# Reading an Antibody Interface on a DUF2922 Domain-Containing Protein

The target is a DUF2922 domain-containing protein, and the binder is an antibody Fv made of a VH and a VL chain.

Target sequence: METLRYTYLYEVISTGEKSEFSQMATSKEEAAALIVARIADLEFTGEEDIKLGDLIAISKQVGDNYVACEGCAS

Starting design, with each chain numbered sequentially from its first residue: VH: EVQLVQSGAEVKKPGESLKISCKGSGYTFTRYIIGWVRQMPGKGLEWMGIINPHNSLIRYSPSFQGQVTISADKSISTAYLQWSSLKASDTAMYYCARITRSREGNMFWGQGTLVTVSS VL: DIVMTQSPDSLAVSLGERATINCKSSQSLYYDGDDKNYLAWYQQKPGQPPKLLIYWASTRESGVPDRFSGSGSGTDFTLTISSLQAEDVAVYYCQQSYSLPLTFGQGTKVEIK

The two are predicted to dock like this:
């Protein structure tokens, strides 16, 4: 299974802050779970306080760079 | 302007209880994490633990678990550090700090509370 | 717990010369999801609370002179003061914020030679 970089939008419900976060994972479902867990840890809050939004990008590491990977999460 | 104002210096005897405070102003208190840092005389900085005032979630560093109590009263934007029975080894400067959302580091620190415990 | 080890414990540098402080962590502070190293540097002068200088290993906090720079990745990090000034005499601490509990290095005292 290939590891790709998934970028999701998110909101911290208790503060109303909105941003994006990326995660290396082997599927968009794995990335989503890891992102929610990491943001909850960073914010020192419960996972229920993190609202995950749209997946906005998938990218692939090529050398030292990440490039768009269209169709990778089909 | 963001400020963290701590309660004044304390001179105590071993066995006494103590509760020191850290009052936040200039921001929404429940949106940020407060942590406590100990600095023993001539020594370095040590994180003691952190609290999320929104949901009262607390995490202690292992060496401080069971040694102190961290709490907050969000109605008055105040965090607390508390001992039930002080020891001479609790003599130190205690700082509160506001922990940033993305752990960028801690820009806002209280002025410190010096606690002296001696017989 | 992530152990942070600084070197040297103390450092004497002539005015205008370069001061270099190293920090090693017991595990990587790099999170590849957001491409950040969760390492900060603080300055503490006698009788004062610590002051944030650098976060995410290399990002200078607002108002910090550009003679302060941070570098490194993973487990090895460096704070550099390119031209030491008299007001830079202080104790410097690295801190990891990768995981809880947050932890500091033991500190490095910088003095004028």
């Amino acid at each position: 299974m290939e590891t790709l970089r998934y970028t999701y939008l998110y909101e911290v419900i208790s503060t109303g802050e909105k941003s994006e976060f990326s995660q290396m994972a082997t599927s968009k479902e794995e990335a989503a779970a890891l992102i929610v867990a990491r943001i909850a840890d960073l914010e020192f809050t419960g996972e229920e306080d993190i609202k995950l939004g749209d997946l906005i990008a998938i990218s692939k590491q090529v050398g030292d760079n990440y490039v768009a990977c269209e169709g990778c999460a089909s | 302007e963001v400020q963290l104002v701590q309660s004044g210096a304390e001179v105590k005897k071993p066995g006494e209880s103590l509760k020191i405070s850290c009052k936040g102003s200039g921001y929404t208190f429940t949106r940020y994490i407060i942590g406590w840092v100990r600095q023993m005389p001539g020594k370095g900085l040590e994180w003691m633990g952190i609290i999320n005032p929104h949901n009262s979630l607390i995490r202690y560093s292992p060496s401080f678990q069971g040694q102190v109590t961290i709490s907050a009263d969000k109605s008055i934007s105040t965090a607390y550090l508390q001992w039930s029975s002080l020891k001479a080894s609790d003599t130190a400067m205690y700082y509160c700090a506001r922990i940033t959302r993305s752990r960028e580091g801690n820009m806002f620190w209280g002025q410190g509370t010096l606690v002296t415990v001696s017989s | 717990d992530i152990v942070m080890t600084q070197s040297p414990d103390s450092l004497a540098v002539s005015l205008g010369e370069r001061a270099t402080i190293n920090c090693k962590s017991s595990q990587s502070l790099y999170y590849d999801g957001d491409d950040k190293n969760y390492l900060a540097w603080y300055q503490q002068k006698p009788g004062q609370p610590p002051k944030l200088l650098i976060y995410w290993a290399s990002t200078r906090e607002s108002g910090v002179p550009d003679r302060f720079s941070g570098s490194g990745s993973g487990t090895d990090f460096t704070l550099t003061i390119s031209s030491l000034q008299a007001e830079d005499v202080a104790v410097y601490y690295c801190q990891q914020s990768y995981s809880l509990p947050l932890t500091f290095g033991q500190g490095t005292k910088v003095e004028i030679k």

Structures and outcomes alike are computed, not measured: each effect was judged by comparing how a structure prediction model rated the interface before and after the change.

## The Phe44 contact and the CDR-L1 loop

The first variant combined VH I33M in CDR-H1 with VL Y98F in CDR-L3. Binding was predicted to be on par with that of the working design, which therefore stayed as it was. VH Ile33 had packed on target Phe44, and Met33 did the same. VL Tyr98 had used its backbone to hydrogen-bond target Arg38, and Phe98 kept that bond. Both substitutions probably mattered little because one exchanged similar hydrophobic side chains and the other left a backbone contact intact.

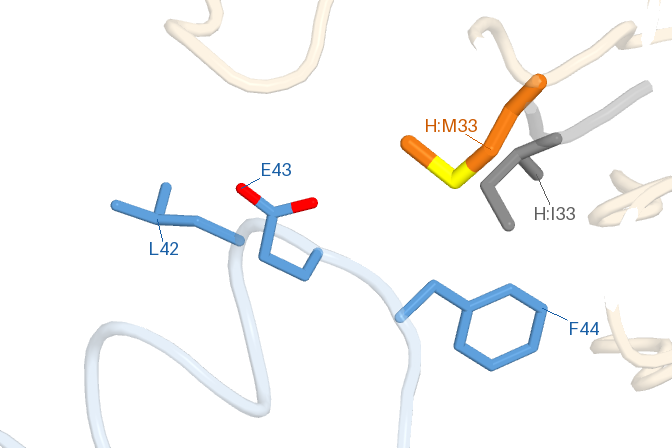
Close-up of VH I33M near target Leu42, Glu43 and Phe44, with the old side chain in gray, the new one in orange and the target's residues in blue. Here and below, any dashes link polar atoms that lie close in one sampled model; the text counts only contacts that most of the models share.

The next variant carried VH L57K, in CDR-H2. The predicted binding call was unchanged relative to the working design, and the substitution was not kept. Leu57 had packed on target Phe44 and Thr45; Lys57 kept Phe44 and lost Thr45. The likely reading is that the long carbon chain of lysine could still cover Phe44, and that the Thr45 contact counted for little.

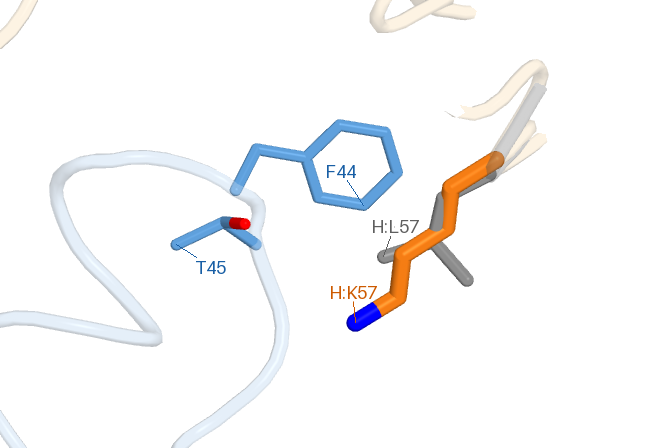
Close-up of VH L57K beside target Phe44 and Thr45.

Two CDR-L1 substitutions followed together, VL Y31P and VL G33E. According to the prediction, this variant bound the target worse than the working design, so neither was kept. Tyr31 had packed on target Phe21 and Arg38 and hydrogen-bonded Gln23, whereas Pro31 only grazed Arg38. Gly33 had made a backbone hydrogen bond to target Arg5, which disappeared with Glu33. Proline has neither an aromatic ring nor a hydroxyl, which may explain part of the loss, but the pair cannot be separated.

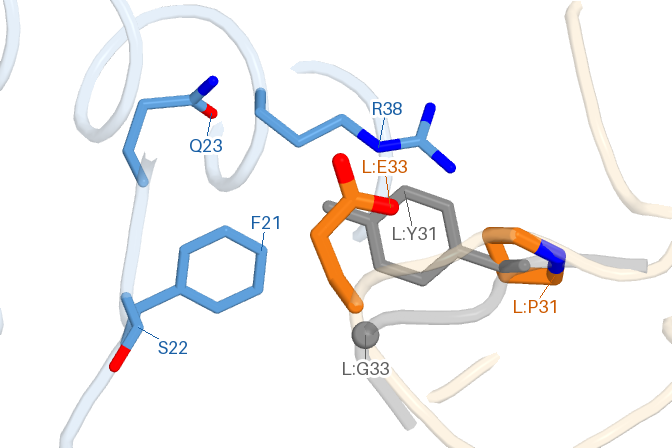
Close-up of VL Y31P and VL G33E near target Phe21, Ser22, Gln23 and Arg38, with the old binder laid onto the new pose.

VH I33N and VH L57Q were then tried as a pair. Per the model, binding moved upward relative to the working design, and both substitutions were carried forward. Asn33 still packed on target Phe44, and its side chain added a hydrogen bond to the backbone of Glu43. Gln57 kept the Phe44 contact but not the one to Thr45. The new polar contact at position 33 is a plausible source of the gain, though this variant alone could not divide the credit.

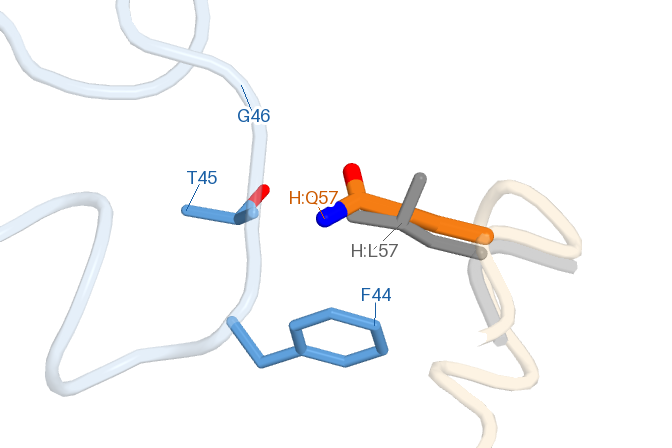
Close-up of VH L57Q near target Phe44, Thr45 and Gly46.

The next pair was VH H54L, in CDR-H2, with VL G33N. Binding was expected to decrease by a large margin relative to the working design, which was left unchanged. Leu54 packed on target Ser14 just as His54 had. Asn33 of VL packed on Phe21 but lost the backbone hydrogen bond to Arg5, and neighboring VL Asp34 lost its own contact with Phe21. New hydrogen bonds from VH Arg31 to the backbone of Thr15 and from VH Gln57 to the backbone of Gly46 did not make up for this. The lost Arg5 bond may have contributed, but the contacts do not fully account for so large a drop.

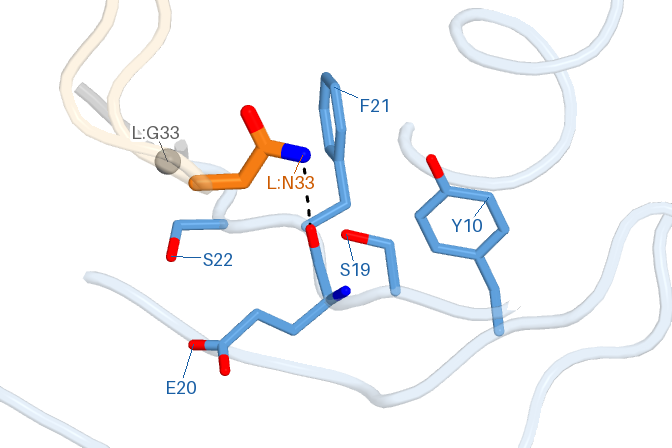
Close-up of VL G33N near target Tyr10, Ser19, Glu20, Phe21 and Ser22, with the old binder laid onto the new pose.

## The CDR-H3 arginines and their neighbors

VH S102R changed a residue in CDR-H3. Binding after this substitution was predicted to be better than that of the working design, and Arg102 was carried forward. Ser102 had only come near target Leu42 and Glu43. Arg102 hydrogen-bonded Tyr10 and the backbone of Glu20, and packed on Phe21. Some contacts were lost elsewhere: VH Asn33 no longer packed on Phe44, nor VH Arg101 on Thr15. The gain probably came from the reach of arginine, whose long polar side chain can touch several residues at once.

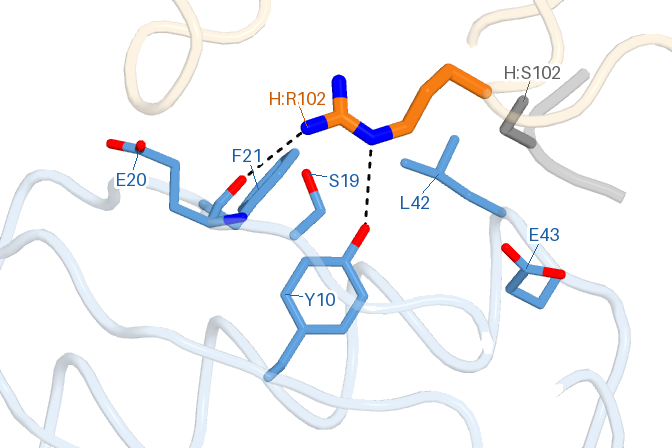
Close-up of VH S102R near target Tyr10, Ser19, Glu20, Phe21, Leu42 and Glu43.

VL G33V and VL Y38S were tried together in CDR-L1. The predicted binding call was strongly weakened relative to the working design, and neither was kept. Val33 packed on target Phe21 and Ser22 but lost the backbone hydrogen bond to Arg5. Tyr38 had packed on Leu42, while Ser38 had no lasting contact with the target. VH Arg102 also lost its bond to the backbone of Glu20. Serine is probably too small to replace the tyrosine ring, but the two substitutions share the blame.

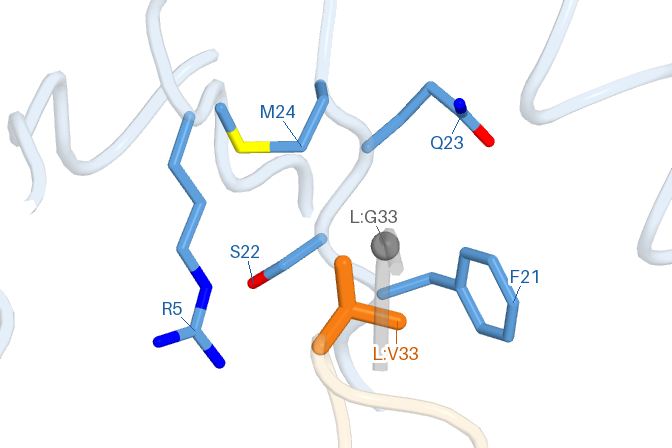
Close-up of VL G33V near target Arg5, Phe21, Ser22, Gln23 and Met24.

VH H54S was a single substitution in CDR-H2. According to the prediction, it bound the target worse than the working design, so His54 stayed. His54 had packed on target Ser14, and Ser54 hardly reached it. VH Arg101 also stopped packing on Glu43. The smaller side chain likely left the Ser14 contact unfilled.

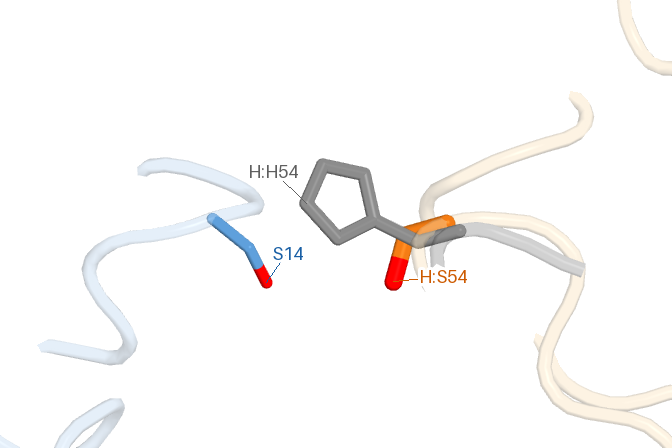
Close-up of VH H54S beside target Ser14.

VH R102N was paired with VL G33A. Per the model, binding moved sharply downward relative to the working design, and both were dropped. Asn102 lost the hydrogen bonds to target Tyr10 and the backbone of Glu20, along with the packing on Phe21. Ala33 kept the backbone bond to Arg5 and added packing on Gln23, although nearby VL Asp32 lost its contact with Met24. Asparagine's shorter reach is the likelier cause, but the alanine was not tested separately.

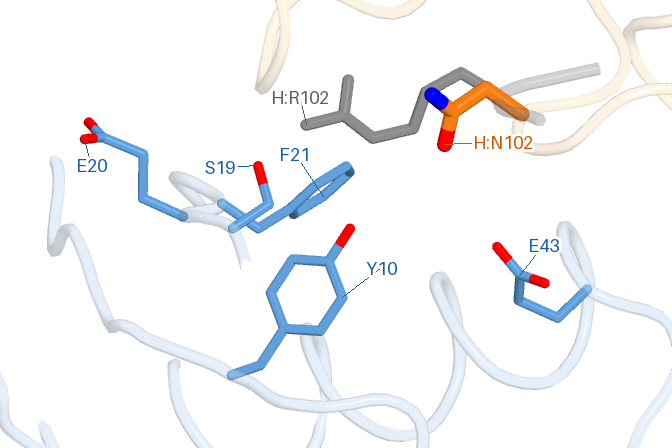
Close-up of VH R102N near target Tyr10, Ser19, Glu20, Phe21 and Glu43.

VH R103G altered the next residue along CDR-H3. Binding was expected to decrease greatly relative to the working design, which kept Arg103. That arginine had formed a salt bridge with target Asp41, hydrogen-bonded its backbone and packed on Asp41 and Leu42, despite lying close to the like-charged Arg38. Gly103 made no lasting contact. Losing the charge pairing with Asp41 probably outweighed any relief from the repulsion.

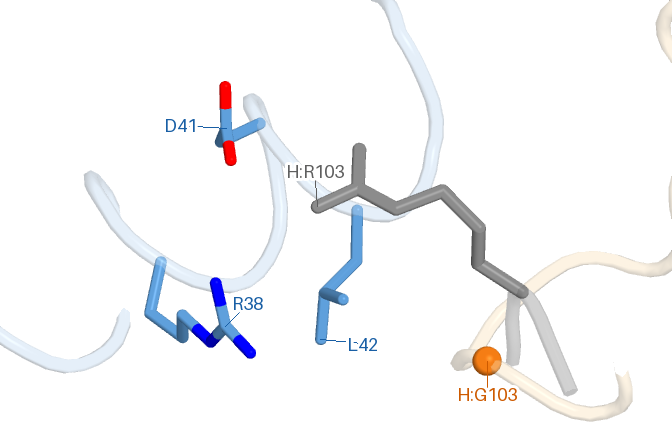
Close-up of VH R103G near target Arg38, Asp41 and Leu42.

## Glu43, Phe44 and the loops around them

VH N33K returned to CDR-H1. Binding was predicted to be far worse than that of the working design, and Asn33 was retained. On its own contacts, Lys33 looked well placed: it kept the hydrogen bond to the backbone of target Glu43, added a salt bridge with Glu43 and packed on Phe44. But VH Arg101 lost its salt bridge with Glu43 and its packing on Glu17 and Glu43. A second positive charge probably competed with Arg101 for the same acidic residue.

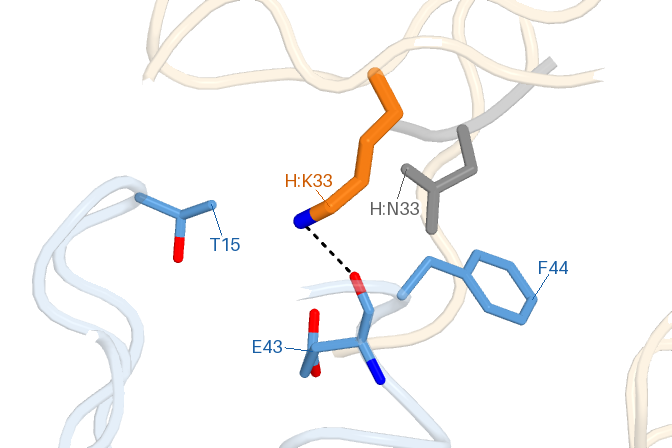
Close-up of VH N33K near target Thr15, Glu43 and Phe44.

VL G33N was then tested alone. The predicted binding call was weakened relative to the working design, so Gly33 stayed. Asn33 kept the backbone hydrogen bond to target Arg5 and gained both a hydrogen bond to Gln23 and packing on it. Meanwhile VL Asp32 lost Met24, and VH Arg103 lost its packing on Asp41. The added contacts do not explain the loss; a larger side chain may have disturbed its surroundings.

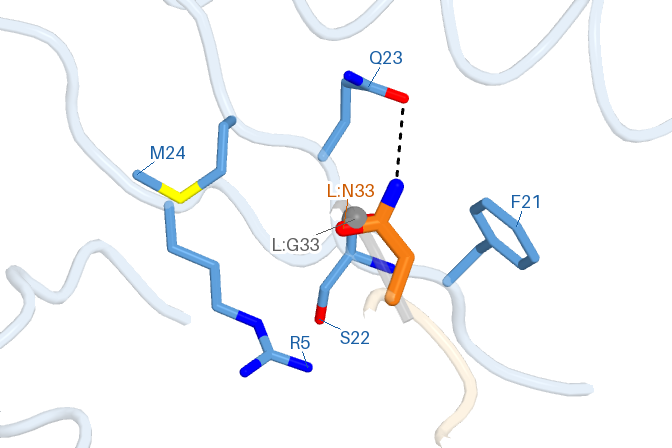
Close-up of VL G33N near target Arg5, Phe21, Ser22, Gln23 and Met24.

VH N33A removed the polar side chain in CDR-H1. According to the prediction, it bound the target far worse than the working design, and it was not kept. Asn33 had hydrogen-bonded the backbone of target Glu43; Ala33 could only pack on Phe44. New hydrogen bonds from VH His54 to the backbone of Ser14 and from VH Asn55 to Thr45 did not compensate, while VH Gln57 and Arg59 lost their contacts with Phe44. The missing polar group is the simplest explanation.

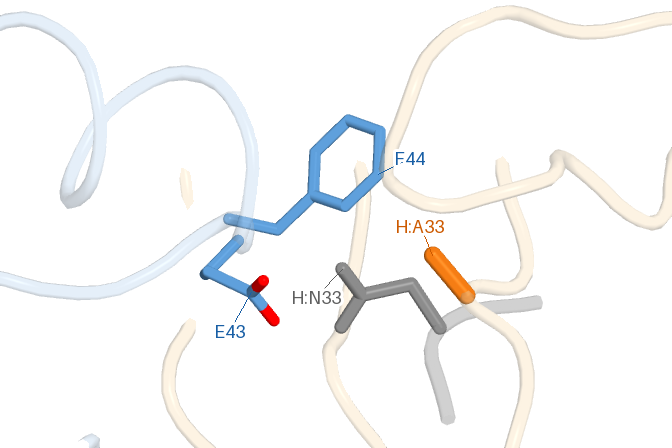
Close-up of VH N33A near target Glu43 and Phe44.

VH I50D, in CDR-H2, was paired with VL L100I, in CDR-L3. Per the model, binding moved far downward relative to the working design, and both were rejected. Ile50 and Leu100 had each packed on target Phe44. Asp50 barely met it, and Ile100 lost it. The whole pose shifted, and VH Arg101 gave up its salt bridge with Glu43. A charged aspartate is a poor partner for an aromatic ring, which probably contributed, but the effects were not separated.

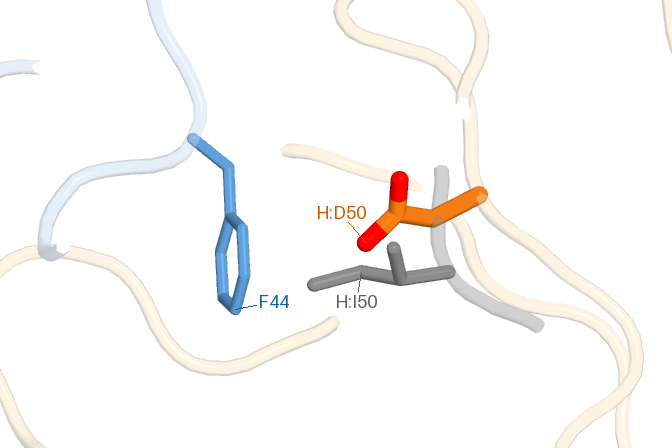
Close-up of VH I50D beside target Phe44.

## CDR-L1 beside Phe21 and Ser22, with its VH partners

VH E104I, in CDR-H3, was combined with VL D34E, in CDR-L1. Binding was expected to increase relative to the working design, and both were carried forward. VH position 104 had no lasting target contact before or after. VL Glu34 kept the packing on target Phe21 that Asp34 had made, and its side chain added a hydrogen bond to the backbone of Ser22. Glutamate's extra length may have allowed that bond, but a contribution from Ile104 could not be ruled out.

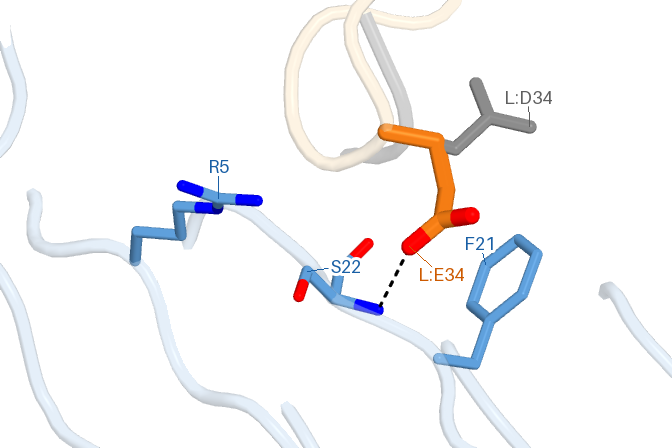
Close-up of VL D34E near target Arg5, Phe21 and Ser22.

VH R31K and VH R101G were tested together. Binding was predicted to be far worse than that of the working design, which kept both arginines. Lys31 packed on target Thr15 as Arg31 had. Gly101 lost the salt bridge with Glu43 and the packing on Glu17 and Glu43. VH Arg102 formed a salt bridge with Glu43 instead, but gave up its bond to the backbone of Glu20. Loss of the charged side chain at 101 is the likelier reason, since position 31 kept its contact.

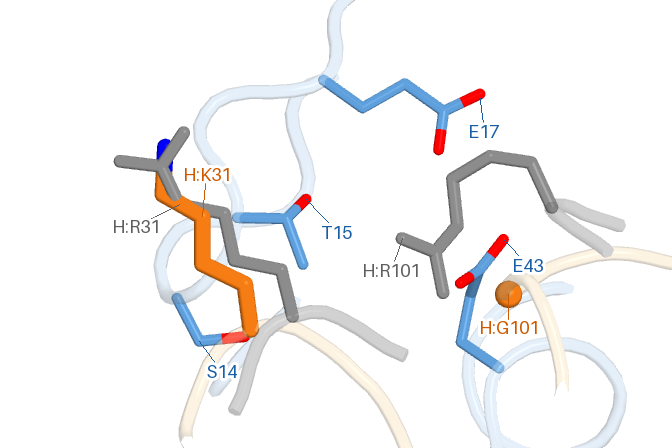
Close-up of VH R31K and VH R101G near target Ser14, Thr15, Glu17 and Glu43.

VH Q57V was joined with VL E34Y. The predicted binding call was strongly weakened relative to the working design, and neither was kept. Gln57 had packed on target Phe44, while Glu34 had packed on Phe21 and bonded the backbone of Ser22. The model did not settle on a reliable arrangement for this variant, so its new contacts cannot be read and the cause remains open.

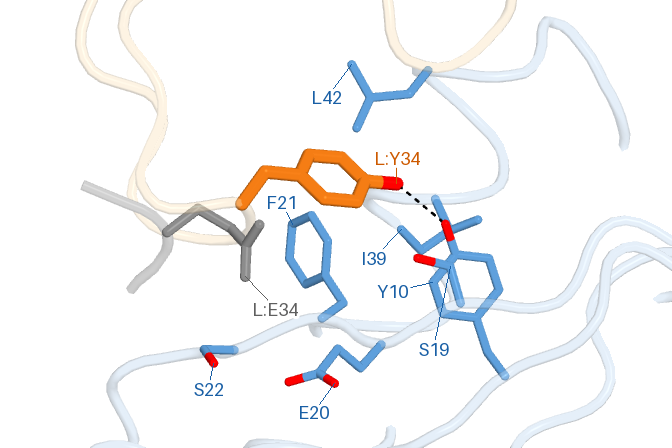
Close-up of VL E34Y near target Tyr10, Ser19, Glu20, Phe21, Ser22, Ile39 and Leu42.

VH I50V was paired with VL G33T. According to the prediction, this variant bound the target far worse than the working design, and it was set aside. Val50 still packed on target Phe44. Thr33 kept the backbone bond to Arg5 and added a hydrogen bond to the backbone of Ser22. Yet VH Asn52 lost both its packing on Phe44 and its hydrogen bond to that residue's backbone, and VH Gln57 lost Phe44 too. The smaller valine may have loosened the packing there, but the pair leaves this uncertain.

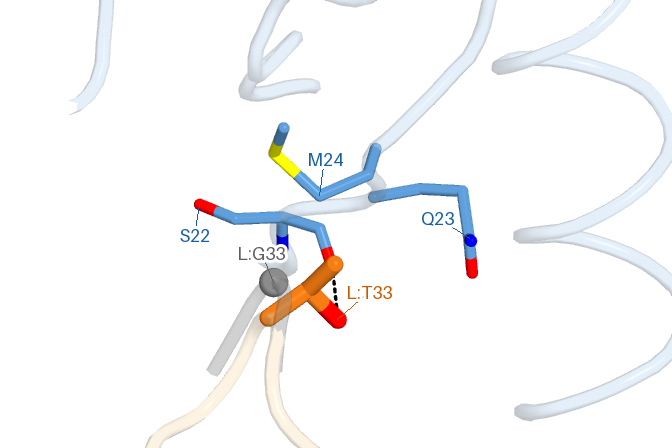
Close-up of VL G33T near target Ser22, Gln23 and Met24.

## The finished interface

The best design overall was the one carrying VH I33N, L57Q, S102R and E104I with VL D34E. Its binding was predicted to be far better than that of the starting design, and its modelled interface was confident.

Final design: VH: EVQLVQSGAEVKKPGESLKISCKGSGYTFTRYNIGWVRQMPGKGLEWMGIINPHNSQIRYSPSFQGQVTISADKSISTAYLQWSSLKASDTAMYYCARITRRRIGNMFWGQGTLVTVSS VL: DIVMTQSPDSLAVSLGERATINCKSSQSLYYDGEDKNYLAWYQQKPGQPPKLLIYWASTRESGVPDRFSGSGSGTDFTLTISSLQAEDVAVYYCQQSYSLPLTFGQGTKVEIK

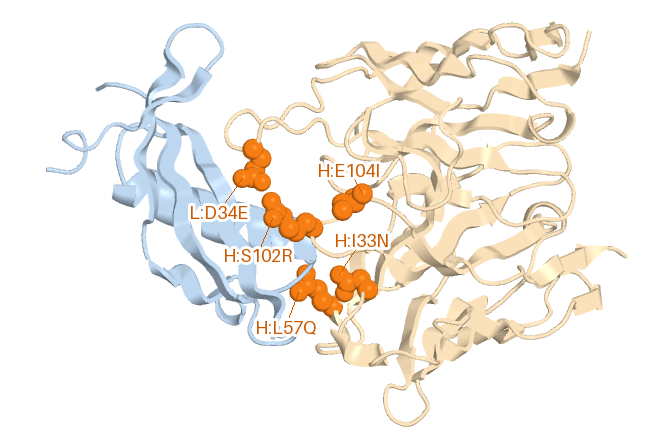
The whole final complex, with the target in pale blue, the binder in pale orange and the side chains that differ from the start as orange spheres.

## What this target wants from a binder

The predictions favor three neighboring arginines in CDR-H3, each with its own task. VH Arg101 paired with target Glu43, Arg102 reached Glu20 and Phe21, and Arg103 paired with Asp41. Replacing Arg103 alone was costly. The losses at 101 and 102 came in pairs, so their share is less certain, although adding Arg102 alone helped.

At VH 33, they favor a small polar side chain that can bond the backbone of Glu43. Alanine lacked that bond, and lysine made it but disrupted Arg101. Around Phe44, they favor keeping VH Ile50 and VL Leu100, with the caution that both were changed only in pairs. VH 57 tolerated lysine in place of leucine, and glutamine was part of an improving pair. VH His54 appears worth keeping for its contact with Ser14.

In CDR-L1, they favor glycine at VL 33: every replacement tried there accompanied a loss, and asparagine was unfavorable even alone. Glutamate at VL 34 looks promising for reaching Ser22, while Tyr31 and Tyr38 appear useful as aromatic contacts, though neither was tested alone. Above all, the predictions advise against judging a substitution only by the contacts it gains, because several variants gained contacts at the changed position while losing others nearby.